# A minibinder against an Impact N-terminal domain-containing protein

The surface that this 70-residue minibinder covered on its target, an Impact N-terminal domain-containing protein, was formed mainly by two helices and the glycine-rich loops beside them. It offered a hydrophobic patch bordered by arginines, stretches of exposed backbone, and an acidic loop to one side. All structures and binding effects described here were computed, and none was measured.

Target sequence: MRQLTGVISDRGSKYAVSGGPVGDKSGVDAFLKTLKRDKKFAKATHNSWAVLLTDGTPLKNDDGESGAGMVILRMLEREALMDHVIVVTRWYGGKQLGGDRFRHVQDCVHAYLEALRAG

Starting binder: QNEEEEARMFMLFFDLADKFNELGMTIKEFKKIIKKEAKKFSPEMRKIFYELLDSAIKQIKSGKIKGFKQ

Predicted structure:
Amino acid sequence: MRQLTGVISDRGSKYAVSGGPVGDKSGVDAFLKTLKRDKKFAKATHNSWAVLLTDGTPLKNDDGESGAGMVILRMLEREALMDHVIVVTRWYGGKQLGGDRFRHVQDCVHAYLEALRAG
Amino acid sequence: QNEEEEARMFMLFFDLADKFNELGMTIKEFKKIIKKEAKKFSPEMRKIFYELLDSAIKQIKSGKIKGFKQ
């Protein structure tokens, strides 16, 4: 599991991004279970995720952050990054963020992809 | 890829979702406004906008998203 914490802090909301190789839905479930062994992530407001499997199956879940799964998925598609789940985690800070949530999800995935390319 | 149109579409969706939640609007009202705004986008982005709407409705009905009136 590769993980970046403290990626964004905005109006009390905080963001982290996690990811790693998975081969199917069962692998995604195991990844999420491992992530949520950390109580901070288990109690996060949202753990939104997506993966593009090489069998052609796109999988995603907003986990209550409506639209976030699609943002992640479309970024994976543009990168042609297969069999790699990305989870964007948000701890709600008491204020609605509106459209800025798009930019924050996008920025988290960008930061993850940069870290992945760097090795 | 038309990343500018995609960004405008997602930002609008997130803005509308928060606004409707804050105002306690009905699912019917949310659907009506999303469908009206969808006409402003290309067919590709309009399809995605509708997918976002359908997903949001499922989450509202399941209790994952709160604040909407029935």

The binder's first helix lay across target Met70, Val71 and Phe102, while its third helix and the following loop reached toward target Asp62, Asp63 and Gly64. Each candidate was made by mutating the running best, initially this starting binder.

## Glutamine 1 to tryptophan, phenylalanine 14 to threonine, aspartate 18 to glutamine, alanine 56 to tyrosine

Binder Phe14 lay against target Gly67, Val71, Arg101 and Phe102, and Asp18 formed a salt bridge with that arginine. Ala56 grazed target Ser66, while Gln1 had no lasting contact. The candidate came out far behind in the prediction.

The binder adopted a different pose, in which Thr14 hydrogen-bonded to target Arg78 and the other new residues found no steady partner. Losing both ring and charge probably undid the original fit.

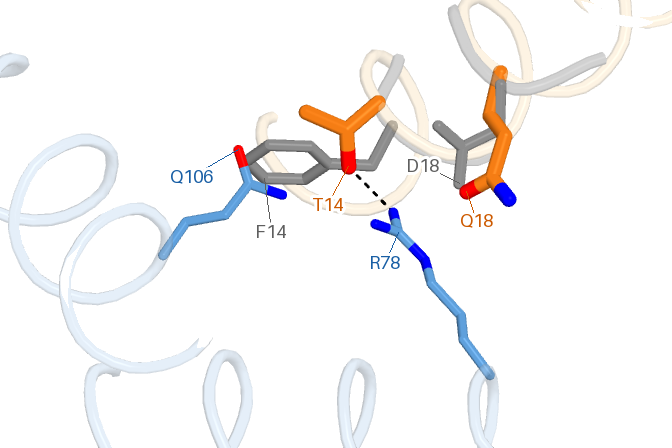
Phenylalanine 14 to threonine and aspartate 18 to glutamine near target Arg78 and Gln106, with the old binder overlaid on the new pose (old side chains gray, new orange, target blue). Throughout, dashed lines are the polar contacts of just the one model drawn; some don't hold up in repeat predictions, and the text doesn't count them.

## Glutamate 3 to serine, phenylalanine 10 to tryptophan, phenylalanine 14 to tyrosine, aspartate 18 to glutamate

The binder's two phenylalanines shared target Val71 and Phe102, flanked by salt bridges from Glu3 and Asp18 to target Arg78 and Arg101. Predicted binding was greatly reduced. No reliable placement emerged, so crowding by the larger rings remained only a possibility.

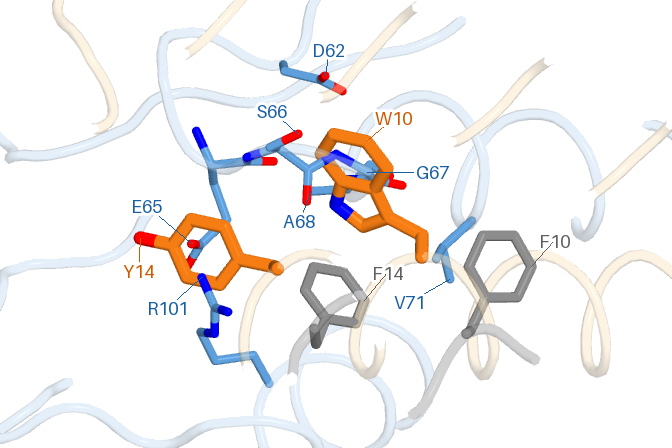
Phenylalanine 14 to tyrosine and phenylalanine 10 to tryptophan, overlaid on the earlier pose near target Ser66, Val71 and Arg101.

## Glutamine 59 to methionine

Gln59, on the binder's third helix, hydrogen-bonded to target Asp62 and the Gly64 backbone. Methionine was predicted to destabilize the complex. It rested against target Asp62 and Ser66 without either bond, suggesting that nonpolar contact was a poor substitute on this polar loop.

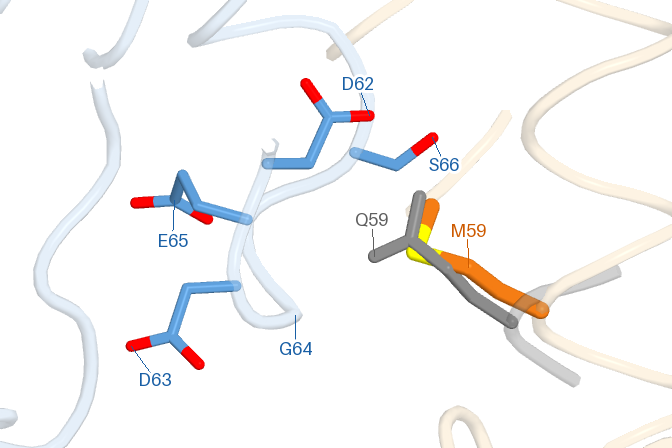
Glutamine 59 to methionine beside target Asp62, Gly64 and Ser66.

## Methionine 11 to glycine

Met11, on the binder's first helix, covered target Gly99 and Phe102. Removing its side chain was expected to hurt. Glycine hardly reached either residue, and its flexibility may also have weakened the helix.

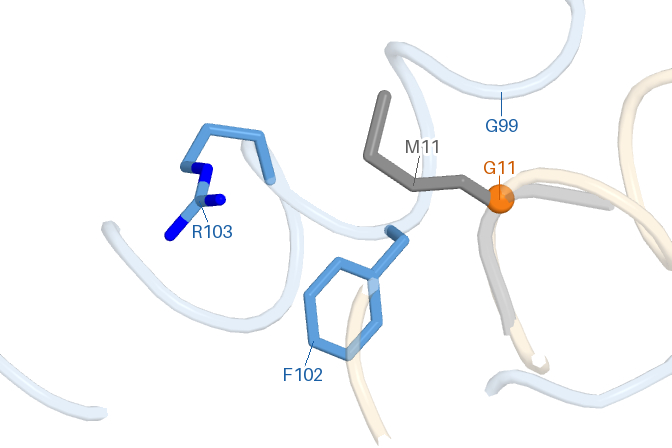
Methionine 11 to glycine opposite target Gly99, Phe102 and Arg103.

## Glutamate 6 to glutamine, aspartate 15 to leucine, methionine 45 to aspartate, serine 55 to tyrosine

Binder Glu6 paired with target Arg74 and Arg78, and Asp15 bonded to the target's Gly99 backbone. Met45 and Ser55 only brushed the surface. The set was expected to reduce affinity sharply. The binder could not be placed with confidence; the loss of two interacting carboxylates was a plausible cause, though neither was isolated.

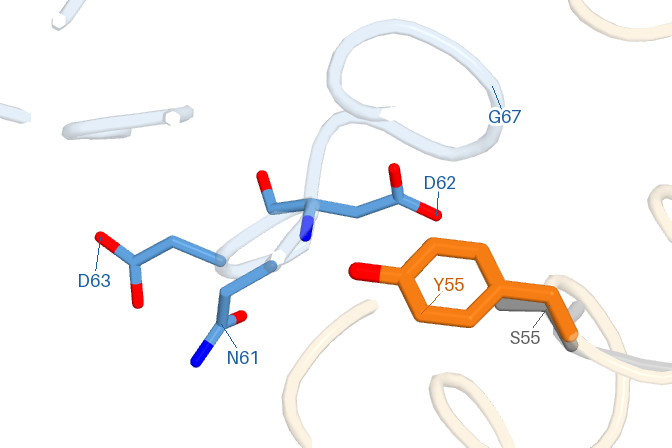
Serine 55 to tyrosine, overlaid on the earlier pose near target Asn61, Asp62 and Asp63.

## Phenylalanine 10 to methionine, aspartate 15 to proline, asparagine 21 to arginine, glutamate 51 to aspartate

Binder Phe10 and Glu51 both touched target Met70, while Asp15 and Asn21 hydrogen-bonded to target Gly99 and Gln96. This candidate fell far behind in the prediction, with no dependable pose. Proline lacks the amide hydrogen a helix relies on and may have distorted the first helix, although the other mutations could have contributed.

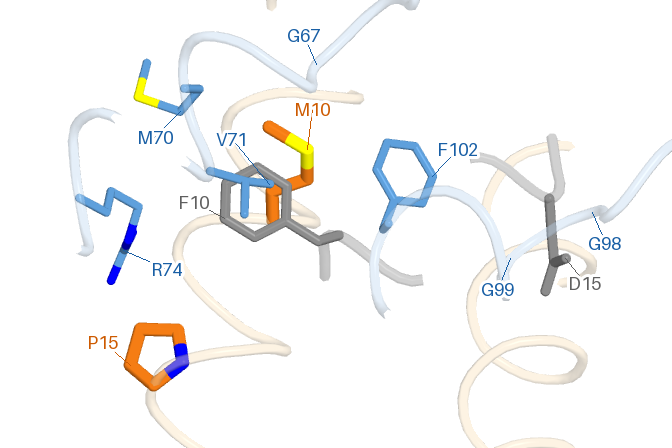
Phenylalanine 10 to methionine and aspartate 15 to proline, with target Met70, Val71, Gly99 and Phe102.

## Methionine 11 to tyrosine

Binder Met11 offered target Gly99 and Phe102 a flexible, nonpolar side chain. Tyrosine was predicted to stabilize the complex, and this candidate became the running best.

Tyr11 kept both contacts, extended to target Arg103 and hydrogen-bonded to target Asp100. A broad ring with a polar tip apparently suited this spot, where the hydrophobic patch gave way to charged residues.

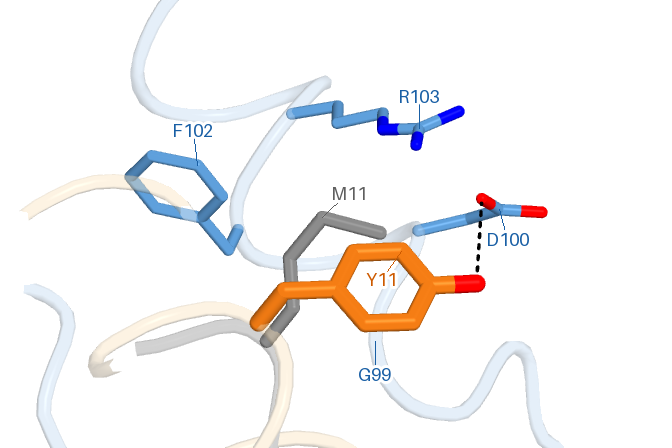
Methionine 11 to tyrosine among target Gly99, Asp100, Phe102 and Arg103.

## Glutamine 59 to glutamate

In the running best, Gln59 leaned on target Asp62 and hydrogen-bonded to it. With glutamate, predicted binding was improved, and the mutation was carried forward.

Glu59 accepted hydrogen bonds from the backbone of target Asp63 and Gly64, and binder Lys64 settled against that glycine. Backbone amides make good partners for a carboxylate even in an acidic loop, which presumably outweighed repulsion from nearby target Asp62.

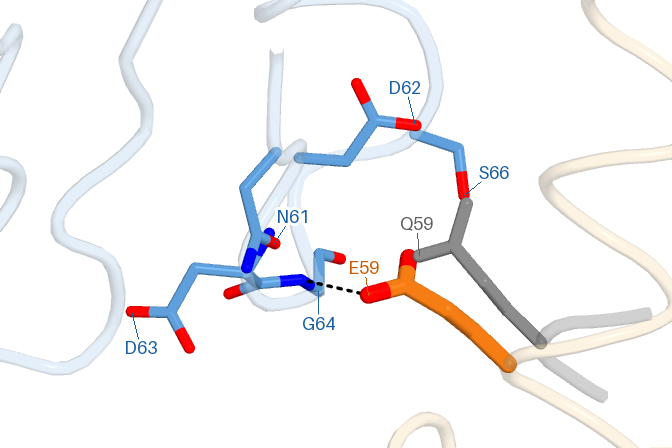
Glutamine 59 to glutamate beside target Asp62, Asp63 and Gly64.

## Aspartate 18 to methionine

Binder Asp18 bonded to the backbone of target Leu97 and Gly98 while pairing with target Arg101. The mutation was expected to reduce affinity. Methionine still touched target Gln96 and Gly98, but the polar bonds vanished, as did the one from binder Asp15 to target Gly99. The site seemed to need more than filling.

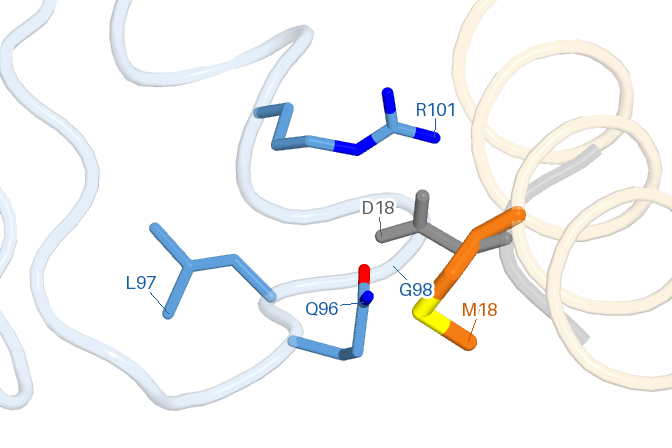
Aspartate 18 to methionine with target Gln96, Leu97, Gly98 and Arg101.

## Glutamate 3 to leucine, aspartate 15 to tyrosine, phenylalanine 20 to tyrosine, lysine 58 to glutamate

Binder Glu3 paired with target Arg78, and Asp15 bonded to target Gly99. Neither Phe20 nor Lys58 steadily touched the target. The candidate came out ahead in the prediction, and all four mutations joined the running best.

Leu3 lay against target Arg78 and Tyr15 skimmed the surface, while Tyr20 and Glu58 stayed out of contact. Binder Phe14 gained a contact with target Gly99, and Leu52 lost one with target Gly67. These shifts did not clearly explain the gain.

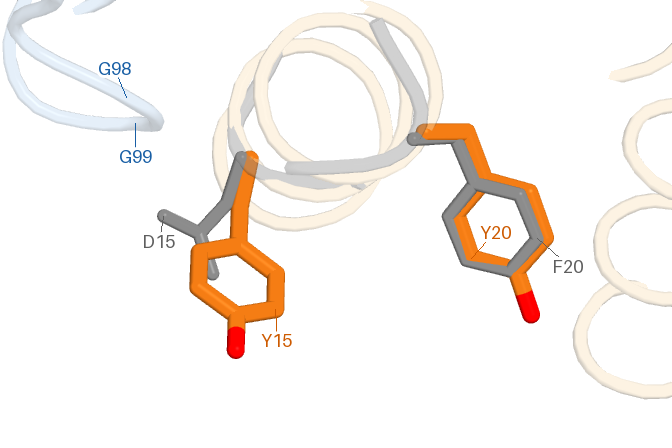
Aspartate 15 to tyrosine and phenylalanine 20 to tyrosine, with target Gly98 and Gly99.

## Glutamate 44 to alanine

Glu44, on the binder's third helix, only just reached target Arg74. Predicted binding was essentially unchanged, and the running best stood. Alanine made no steady contact, consistent with a peripheral position.

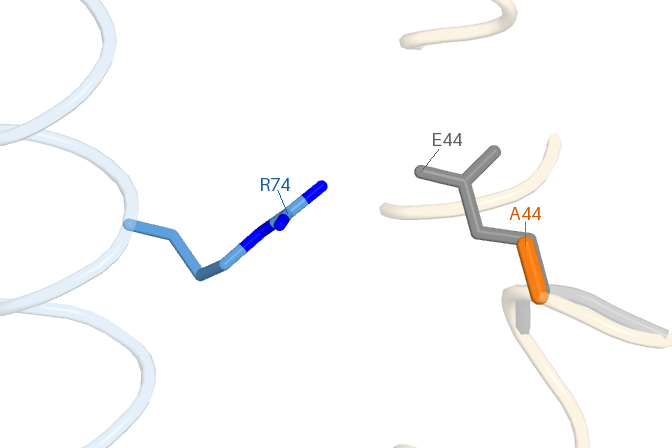
Glutamate 44 to alanine near target Arg74.

## Tyrosine 11 to arginine, phenylalanine 14 to glutamate, glutamate 51 to tryptophan, isoleucine 65 to leucine

Binder Tyr11 and Phe14 both covered target Gly99 and Phe102, while Glu51 met target Met70 and Ile65 met target Gly64. The mutations were predicted to destabilize the complex severely, and its arrangement became uncertain. Putting a charge into Phe14's largely nonpolar site was one likely cost.

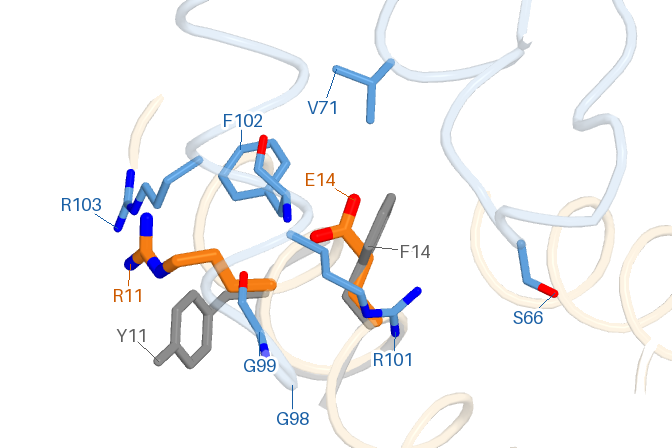
Phenylalanine 14 to glutamate and tyrosine 11 to arginine, overlaid on the earlier pose near target Val71, Arg101 and Phe102.

## Alanine 7 to arginine, tyrosine 11 to methionine, tyrosine 15 to aspartate, alanine 56 to serine

Binder Ala7 and Tyr11 sat on target Phe102, whereas Tyr15 and Ala56 made only glancing contacts. The combination was expected to hurt badly.

Asp15 regained its bond to target Gly99, and Ser56 bonded to target Ser66. However, Met11 lacked tyrosine's contacts with target Asp100 and Arg103, and binder Arg7 brought a positive charge near that arginine. Those costs probably exceeded the gains.

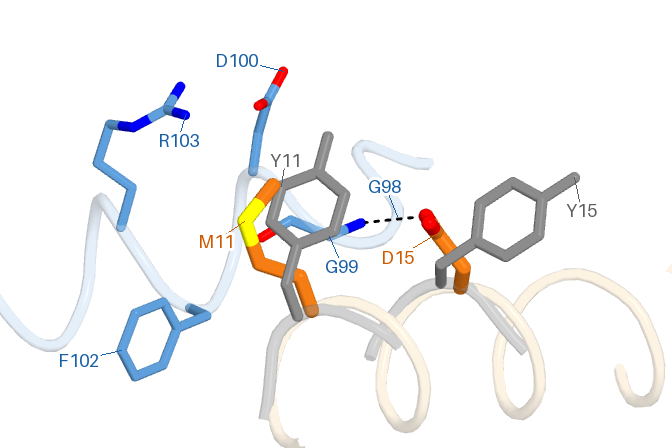
Tyrosine 11 to methionine and tyrosine 15 to aspartate, with target Gly99, Asp100, Phe102 and Arg103.

## Alanine 7 to aspartate, tyrosine 11 to alanine, serine 55 to aspartate, glutamate 59 to asparagine

Binder Ala7 and Tyr11 shared target Phe102, Ser55 brushed target Lys60 and Asp62, and Glu59 held the acidic loop's backbone. Predicted binding was much reduced.

Asp7 bonded to target Gln106, and Asp55 paired with target Lys60, though close to the like charge of target Asp62. Ala11 and Asn59 scarcely reached the target, so the new bonds apparently could not replace what both positions had supplied.

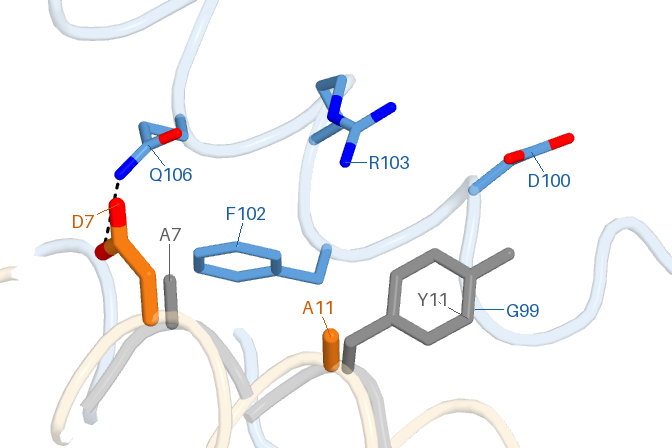
Tyrosine 11 to alanine and alanine 7 to aspartate, with target Phe102, Arg103 and Gln106.

## Phenylalanine 14 to tyrosine

Binder Phe14 sat among target Gly67, Val71, Gly99, Arg101 and Phe102. Adding a single hydroxyl put the candidate far behind in the prediction.

Tyr14 bonded to the target's Ser66 backbone but left Gly67, Val71 and Gly99. Binder Tyr11 also lost its hold on target Asp100 and Phe102. The site seemingly could not take the hydroxyl without disturbing neighboring contacts.

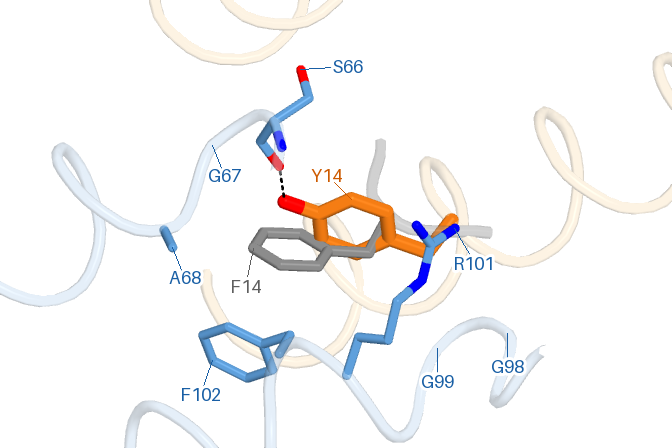
Phenylalanine 14 to tyrosine among target Ser66, Gly67, Arg101 and Phe102.

## Tyrosine 15 to histidine

Binder Tyr15 lightly touched target Gly98, Gly99 and Arg101. Histidine came out about level in the prediction and was not kept. It made the same faint contacts, suggesting that the choice of ring mattered little.

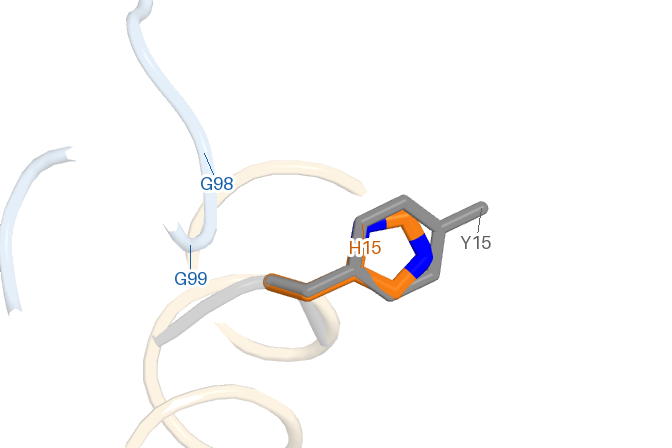
Tyrosine 15 to histidine beside target Gly98 and Gly99.

## Lysine 64 to arginine

Lys64, in the binder's terminal loop, paired with target Asp63 and lay against target Gly64. Arginine was expected neither to help nor to hurt appreciably, so lysine stayed. It added backbone bonds to target Thr45 and Asp63, but the salt bridge common to both may have been what counted.

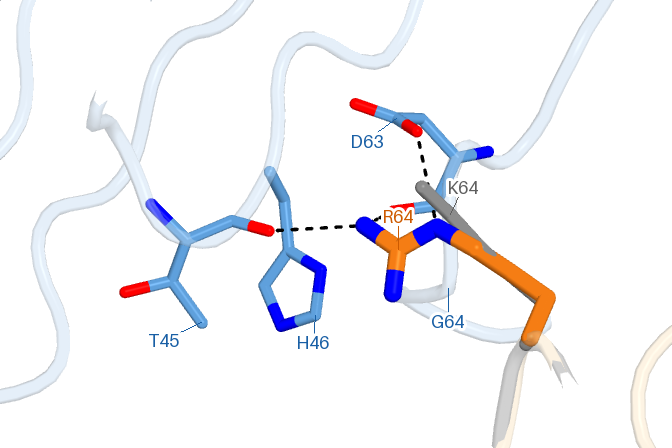
Lysine 64 to arginine with target Thr45, Asp63 and Gly64.

## Glutamate 6 to serine, asparagine 21 to methionine, leucine 52 to aspartate, isoleucine 65 to valine

Binder Glu6 bridged target Arg74 and Arg78, while Asn21, Leu52 and Ile65 met target Gln96, Met70 and Gly64, respectively. The set was expected to reduce affinity greatly, and it gave no trustworthy pose. Lost salt bridges and a charge facing target Met70 were both possible reasons.

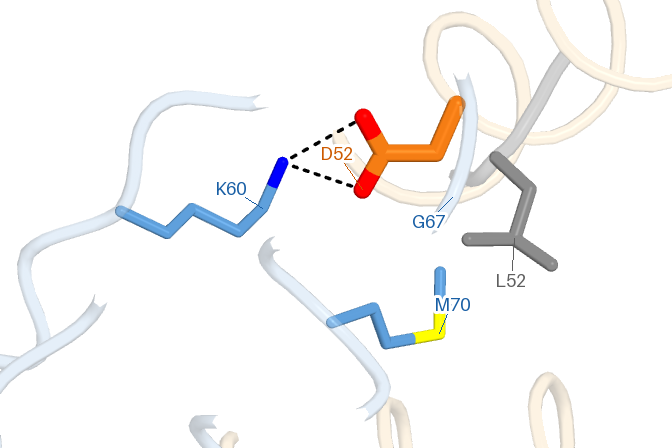
Leucine 52 to aspartate near target Lys60, Gly67 and Met70.

## Alanine 7 to aspartate, tyrosine 11 to glutamate, alanine 56 to arginine, isoleucine 65 to aspartate

Binder Ala7 and Tyr11 lay on target Phe102, Ala56 grazed target Ser66, and Ile65 covered target Gly64. The mutations were predicted to destabilize the complex strongly.

Asp7 and Glu11 both formed salt bridges with target Arg103, and Arg56 remained marginal. Position 11 lost target Gly99 and Asp100, Asp65 had no steady partner, and binder Asp18 lost its bond to target Leu97. Charge pairing apparently did not repay the poorer fit.

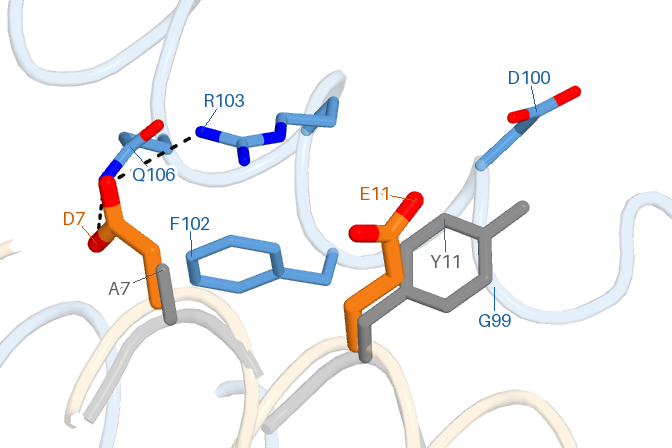
Tyrosine 11 to glutamate and alanine 7 to aspartate, with target Phe102, Arg103 and Gln106.

## The final design and what the target wanted

The overall best carried glutamate 3 to leucine, methionine 11 to tyrosine, aspartate 15 to tyrosine, phenylalanine 20 to tyrosine, lysine 58 to glutamate and glutamine 59 to glutamate. It came out far ahead of the start in the prediction.

Final binder: QNLEEEARMFYLFFYLADKYNELGMTIKEFKKIIKKEAKKFSPEMRKIFYELLDSAIEEIKSGKIKGFKQ

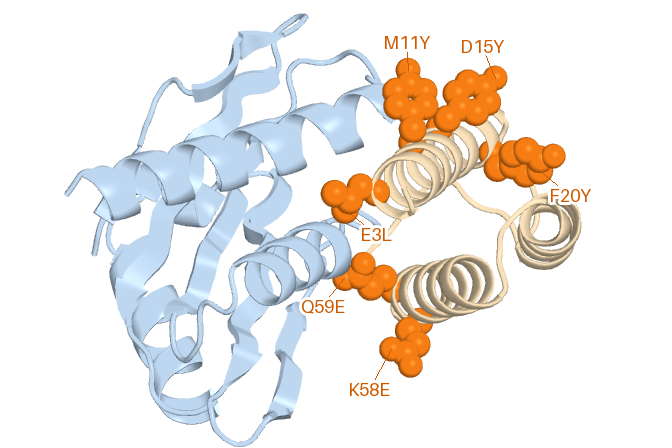
The final complex, with the target pale blue, the binder pale orange and side chains that differ from the start as orange spheres.

The predictions favored an aromatic face on the binder's first helix, with Phe10, Tyr11 and Phe14 gathered around target Phe102. Single mutations supported phenylalanine over tyrosine at 14, and tyrosine over methionine or glycine at 11. They also favored carboxylates that could reach exposed backbone: Asp18 at target Leu97 and Gly98, and Glu59 at target Asp63 and Gly64.

The case for keeping binder Phe10, an acid at 6, a small residue at 7 and nonpolar side chains at 52 and 65 was less direct, because these changed only in groups. Predicted binding tolerated either tyrosine or histidine at 15, alanine at 44, and lysine or arginine at 64. It argued against methionine at the polar positions 18 and 59, probably against proline within the first helix, and against giving up the central aromatic contacts for extra salt bridges.